Mutating a minibinder against a stress-response A/B barrel protein

The target is a stress-response A/B barrel domain-containing protein from Pentapetalae.

Target sequence: MNNVRVIYVYITVFGARGCVMCGTAMGELKHLVIVKFKEGAVVEDLIKGMEKLVTEIDLVKSFEWGQDIEGPEMLTQGFSHAFSMTFDKKEDFVAFQSHPNHVEYSATFSAAIEKIVVLCYPSVLIKPQA

Starting minibinder sequence: EILSISNLKKVNKKQKKIIKKILKMLKKEIKNFSKEEKKIIKEAIKILERALKKGKVDIFVGKGKGVIYYAIMFEDDEGETYLIEIYVFN

Nothing here was measured: all structures and effects on binding are a model's predictions.

Is predicted binding preserved, improved or reduced following the binder mutations L3R+I5R+E80D+L83R?

Result: Reduced, so the starting design remains the current lead. Binder L3 lies against target V94, I5 against target K90 and E91, and E80 against target V13, while L83 pairs its backbone with target T12. The mutant cannot be placed reliably. Trading three hydrophobic side chains for charged arginines may be the cost.

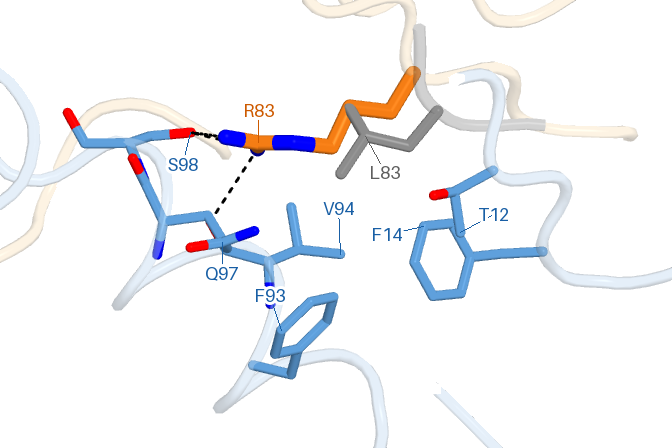
L83R near target T12, F14 and Q97, with the old side chain gray, the new one orange and target residues blue. These views use one predicted model apiece and draw its polar contacts as dashes; the text follows the consensus of the predictions, so the two can differ.

Is modelled binding gained or reduced with I5W+G79V+T81Q?

Result: Neither; it is about unchanged, and the mutations are not kept. Beforehand, binder I5 meets target K90 and E91, G79 grazes target A16, and T81 pairs with target F14. The mutant's position is uncertain, so contacts cannot explain the tie.

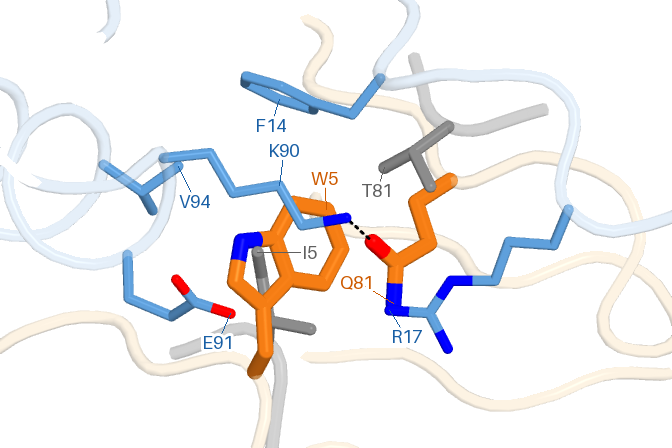
T81Q and I5W near target F14, K90, E91 and V94.

Is S6N+E80Q+T81Q+Y87F predicted to be a stronger binder?

Result: Yes, stronger, and it becomes the current lead. Binder Q80 adds a hydrogen bond to the backbone of target F14, Q81 adds one to target K90, and N6 just reaches target E91. Without its hydroxyl, binder F87 loses a hydrogen bond to target S106, but the ring still lies on target Y8, Y10 and S106 and now meets A107. Both the glutamine amides and the less polar ring may contribute.

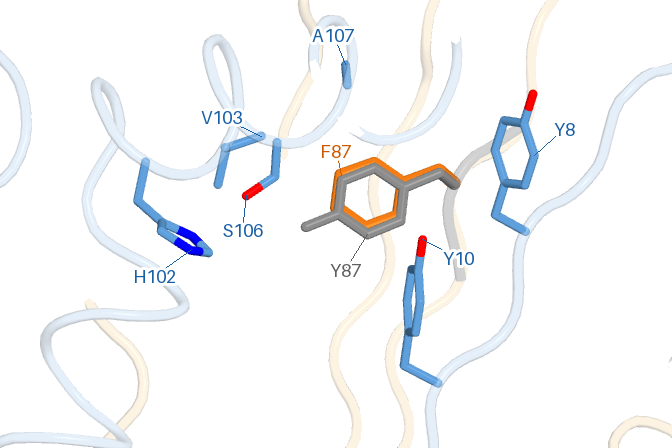
Y87F among target Y8, Y10, S106 and A107.

Is I5P+F33L+F89I expected to bind more tightly than the current lead?

Result: Yes, more tightly, and all three are carried forward. Binder P5 and I89 keep their predecessors' partners, while L33 lets go of target I7. Elsewhere, binder N6 settles against target E91 and binder Y69 against target S98, which loses its hydrogen bond with binder L3. Proline may steady the loop, but the contacts give no clear cause.

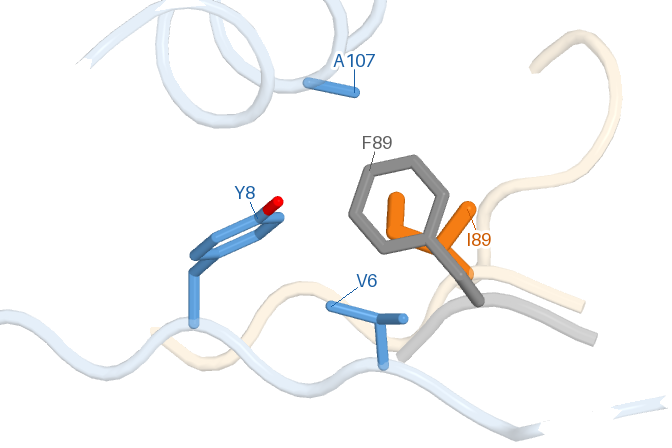
F89I beside target V6, Y8 and A107.

Does E29M+E78Y+I86L+N90W retain less predicted affinity than the current lead?

Result: Yes, far less. Binder E29 and I86 rest on target I7 and V9, while E78 and N90 only brush target R17 and R5. No dependable complex emerges for the mutant. Leucine favors strands less than isoleucine does, which may matter at binder position 86.

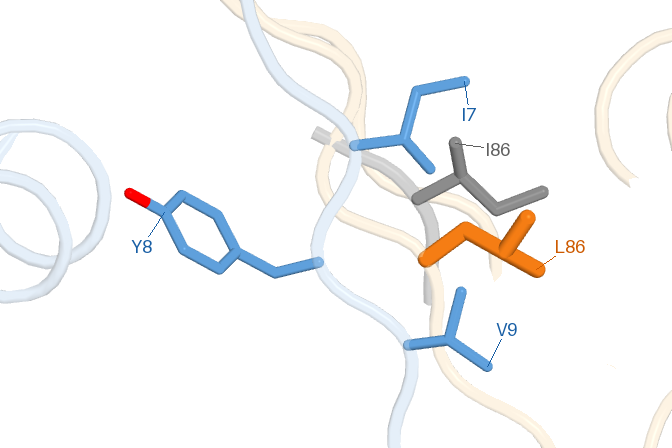
I86L beside target I7, Y8 and V9.

Is computed binding preserved, improved or reduced following L83W+F87V?

Result: Greatly reduced, with no trustworthy placement. Binder L83 and F87 share a strand that pairs with target T12 and Y8, and the ring covers target Y8, Y10, V103 and S106. Valine probably underfills that patch, and tryptophan may crowd its neighbors.

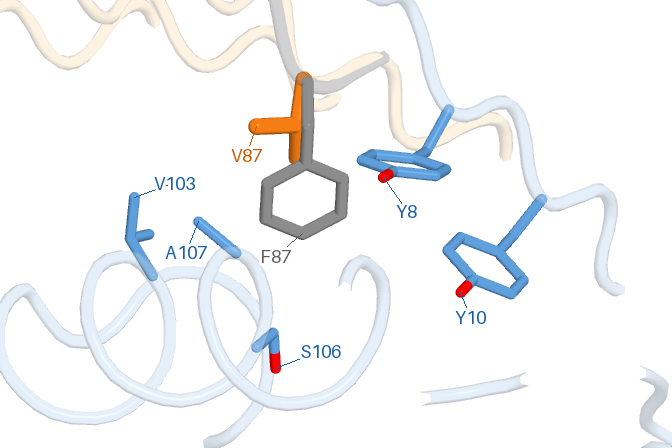
F87V laid onto the earlier design's pose, near target Y8, Y10, V103 and S106.

Is predicted binding gained or reduced with I47V+M73I+E85I+I89F?

Result: Sharply reduced, and the new contacts are uncertain. In the current lead, binder I47 touches target I11, M73 touches target F14, and E85 hydrogen-bonds to target Q97, which an isoleucine side chain cannot do. Phenylalanine fits at binder position 89 in earlier designs, so the other mutations seem likelier causes.

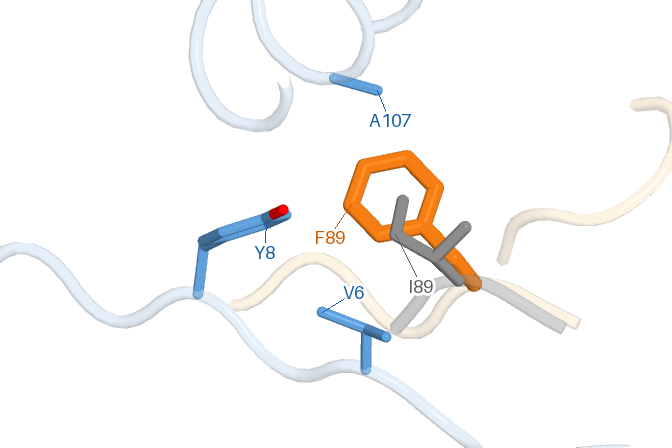
I89F overlaid on the earlier pose, near target V6, Y8 and A107.

Is K65V+L83P+E85P+I86M modelled as a stronger binder?

Result: No, far weaker, with no settled binding position. Binder K65 grazes target E104 and I86 rests on target V9. More tellingly, binder L83 and E85 form backbone hydrogen bonds with target T12 and Y10. Proline lacks the backbone NH, so it probably breaks this strand pairing.

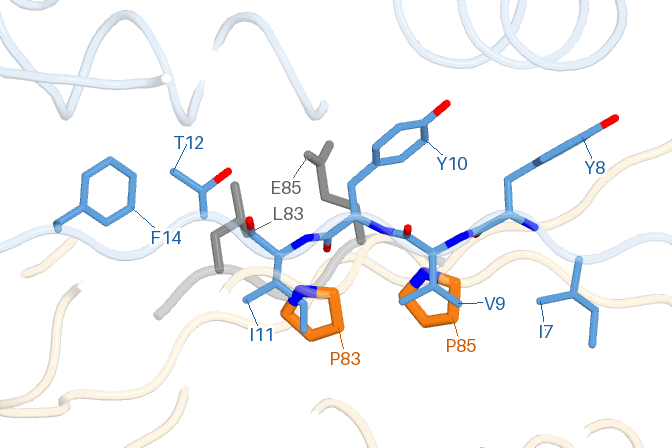
E85P and L83P overlaid on the earlier pose, along target Y10, I11 and T12.

Is L26R+I47M+I86L+F87L predicted to bind more tightly than the current lead?

Result: No, much less tightly. Binder L26, I47 and I86 line the target's hydrophobic row of I7, V9 and I11, and F87 covers target Y8 and Y10. The mutant's arrangement is unresolved, but a charge beside that row and the loss of the ring could both hurt.

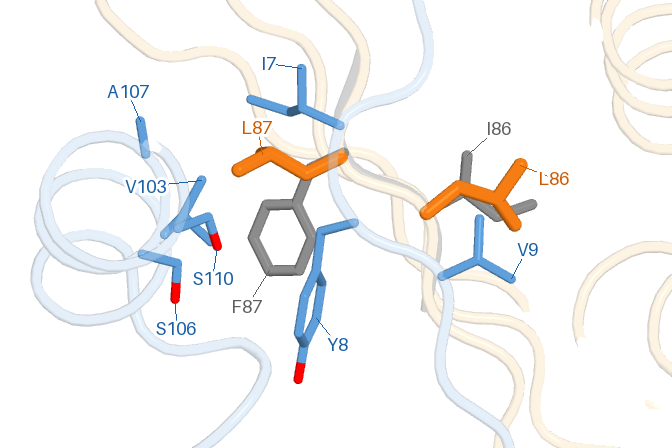
F87L and I86L near target I7, Y8, V9 and V103.

Does I41M+E43D+L83K+E85K retain less computed affinity than the current lead?

Result: Yes, much less, and it docks unconvincingly. Binder helix residues I41 and E43 lean on target V9 and I11, while L83 and E85 pair with the target strand. Two nearby lysines may repel each other, and lysine cannot accept a hydrogen bond from target Q97 as glutamate can.

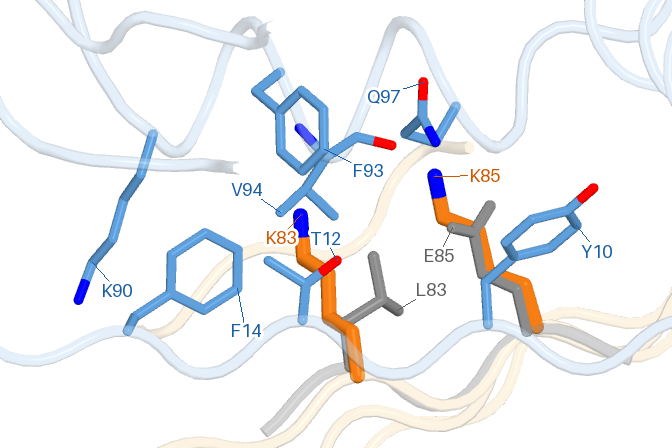
E85K and L83K overlaid on the earlier pose, near target Y10, T12 and Q97.

Is predicted binding preserved, improved or reduced following E78R+E85K?

Result: Greatly reduced, again without a reliable complex. Both mutations turn a negative charge positive. Binder R78 might repel target R17, and K85 may suit the site by target Y10 and Q97 poorly. E85K recurs in a large loss, though it is not tested alone.

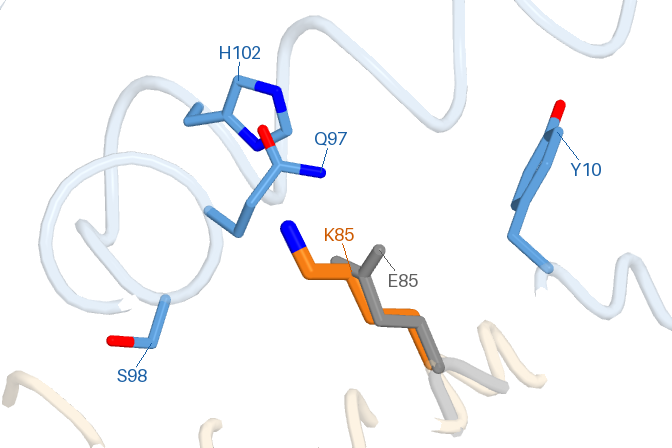
E85K overlaid on the earlier pose, near target Y10, Q97 and H102.

Is modelled binding gained or reduced with I2P+G62I?

Result: Gained, and this mutant becomes the current lead. Binder G62 has no side chain to offer, whereas I62 reaches P100 and V103 on a target helix. That hydrophobic contact plausibly outweighs those lost between binder position 2 and target A95, and between binder V67 and target A107.

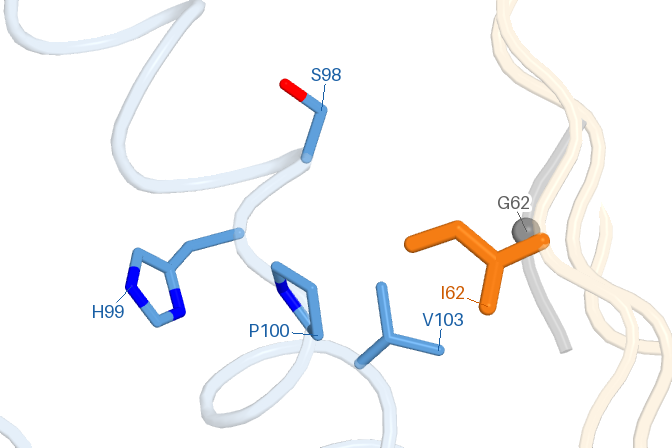
G62I beside target P100 and V103.

Is E78D+E85Q expected to be a stronger binder?

Result: No, it is predicted to bind about as well and is not kept. Binder E78 by now forms a salt bridge with target R17, which the shorter aspartate loses. Binder Q85 gives up target Q97 but stays paired with the backbone of target Y10. Neither lost interaction appears essential.

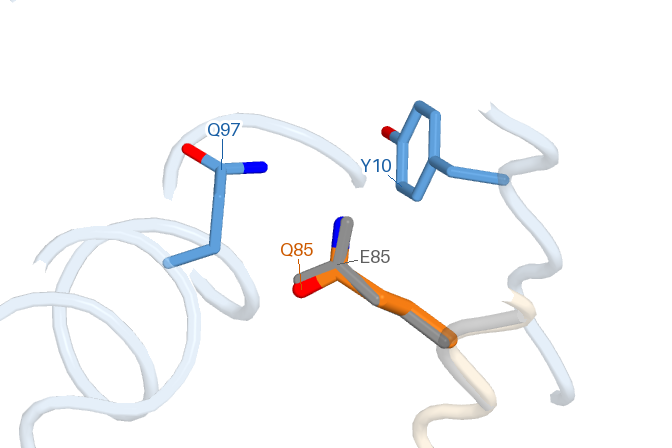
E85Q beside target Y10 and Q97.

Is P5W+I47D+Q81I+L83N predicted to bind more tightly than the current lead?

Result: No, far less tightly, and its placement is doubtful. Binder D47 would put a charge against hydrophobic target I11, and I81 cannot keep the side-chain hydrogen bond to target K90. The contacts of binder L83 with target F14 and Q97, and of P5 with target K90, E91 and V94, may also suffer.

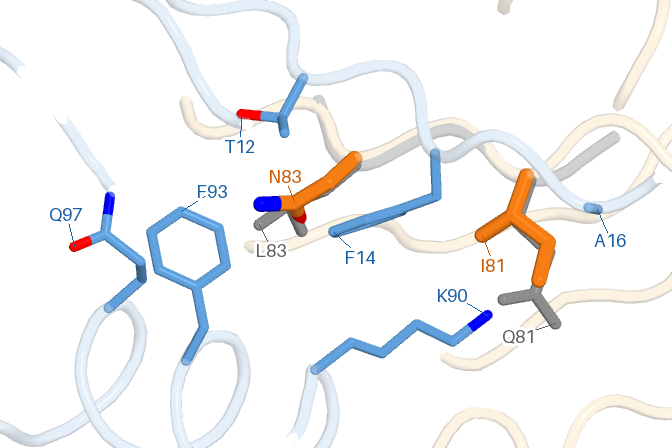
L83N and Q81I overlaid on the earlier pose, near target T12, F14, K90 and Q97.

Does K9R+K16R retain less predicted affinity than the current lead?

Result: No, about the same, and the current lead stays. Neither binder position has lasting contact with the target before or after, and both keep their positive charge, which likely explains the tie.

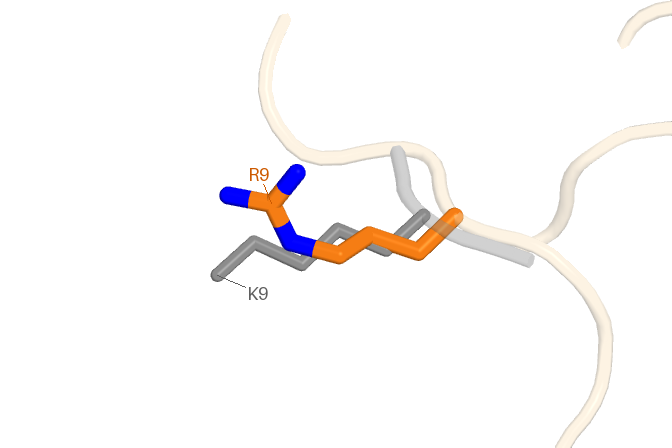
K9R, with no target residue close enough to draw.

Is computed binding preserved, improved or reduced following E29D+V67Y+A71G+E85Q?

Result: Improved, and all four are carried forward. Binder D29 keeps target I7 and adds a salt bridge to target R5. Where binder V67 only skims target A107, the larger Y67 spreads over target V103, E104 and A107. Binder position 71 stays out of steady contact, while Q85 and Y69 lose hydrogen bonds to target Q97. E85Q has already appeared in a neutral mutant, so D29 and Y67 are plausible contributors, though neither is isolated.

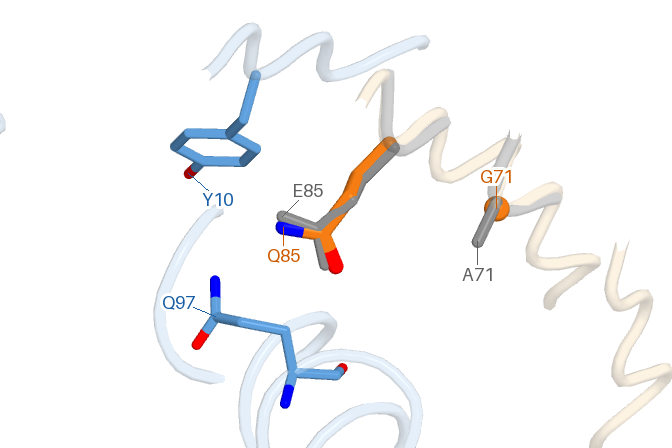
E85Q and A71G with target Y10 and Q97.

Is predicted binding gained or reduced with P2N+L3I+N6K+Q85E?

Result: Greatly reduced. Binder N2 hardly reaches target S98, where proline rested, and I3 trades its contact and backbone hydrogen bond there for target V94. Binder K6 loses a light touch on target E91. Binder E85 regains the hydrogen bond to target Q97 without rescuing the mutant, suggesting that the loop's hold matters more.

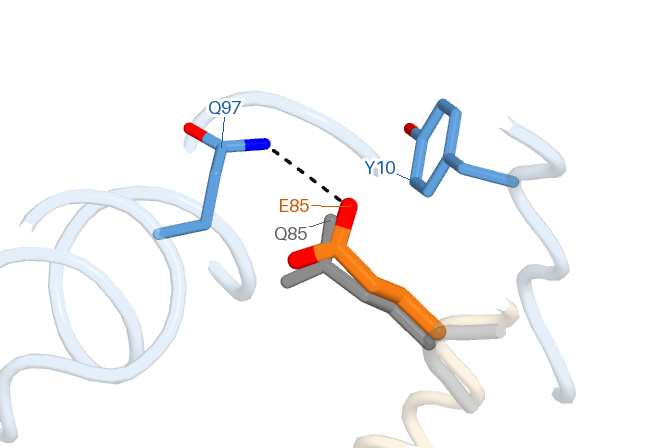
Q85E beside target Y10 and Q97.

Is E43D+Q80M+I84A+I89W modelled as a stronger binder?

Result: No, weaker. Binder I89 pairs with target V6 and touches Y8; W89 pairs with target R5 instead, and binder D29 loses its salt bridge. The bulky ring may displace this end of the target strand. Binder D43 loosens from target I11, M80 moves from target V13 to G15 and A16, and position 84 remains marginal.

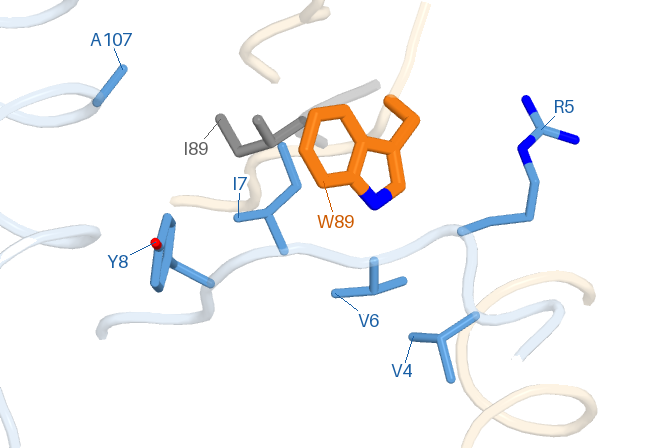
I89W near target R5, V6, I7 and Y8.

Is L3F+D29K+F60S expected to bind more tightly than the current lead?

Result: No, less tightly. Binder K29 hydrogen-bonds to the backbone of target R5 but, being positive, cannot keep the salt bridge. Small binder S60 scarcely reaches target S98, which the ring covered. These losses may outweigh the contact binder F3 adds with target V94.

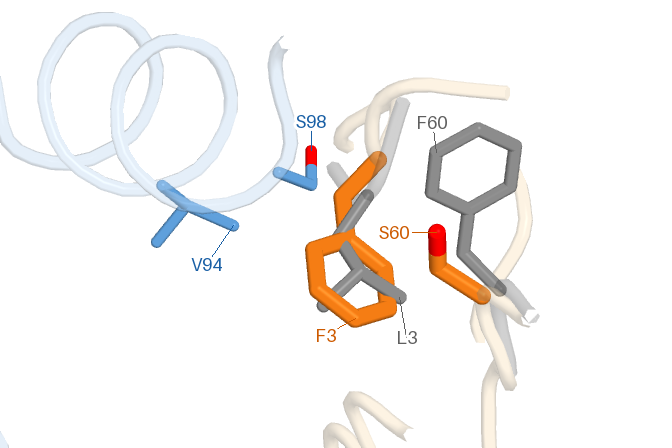
L3F and F60S near target V94 and S98.

Which design is best overall? It is the one produced by E29D+V67Y+A71G+E85Q, which also carries S6N+E80Q+T81Q+Y87F, I5P+F33L+F89I and I2P+G62I. It is predicted to bind far better than the start, with a confidently modelled interface.

Final sequence: EPLSPNNLKKVNKKQKKIIKKILKMLKKDIKNLSKEEKKIIKEAIKILERALKKGKVDIFVIKGKGYIYYGIMFEDDEGQQYLIQIFVIN

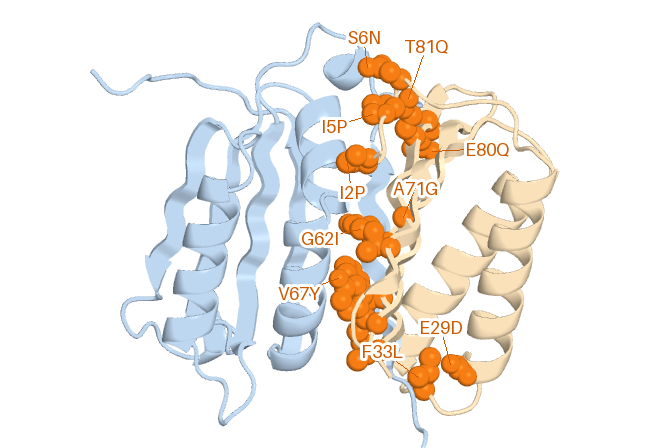
The final complex, with the target pale blue, the binder pale orange and side chains that differ from the start as orange spheres.

What does this target want from a binder? The predictions favor a strand whose positions 81, 83, 85, 87 and 89 pair with the backbones of target F14, T12, Y10, Y8 and V6. Along that binder strand they favor glutamine at 81 to reach target K90, leucine at 83, glutamine at 85 (glutamate also serves in earlier designs), an aromatic ring at 87 and isoleucine at 89. Hydrophobic binder M25, L26, I40, I41, I47 and I86 cover target I7, V9 and I11.

Around this core, the favored design sets an acid at binder position 29 beside target R5, and large side chains at 60, 62, 67 and 69 against the target surface from S98 to A107. Its loop residues P2, L3 and P5 hold the target helix from K90 to S98.

The predictions disfavor prolines or positive charges at binder positions 83 and 85, losing the ring at 87 or 60, tryptophan at 89, lysine at 29, and replacing I47, L83 or I86. Every mutant combines mutations, so each single-position preference remains an inference.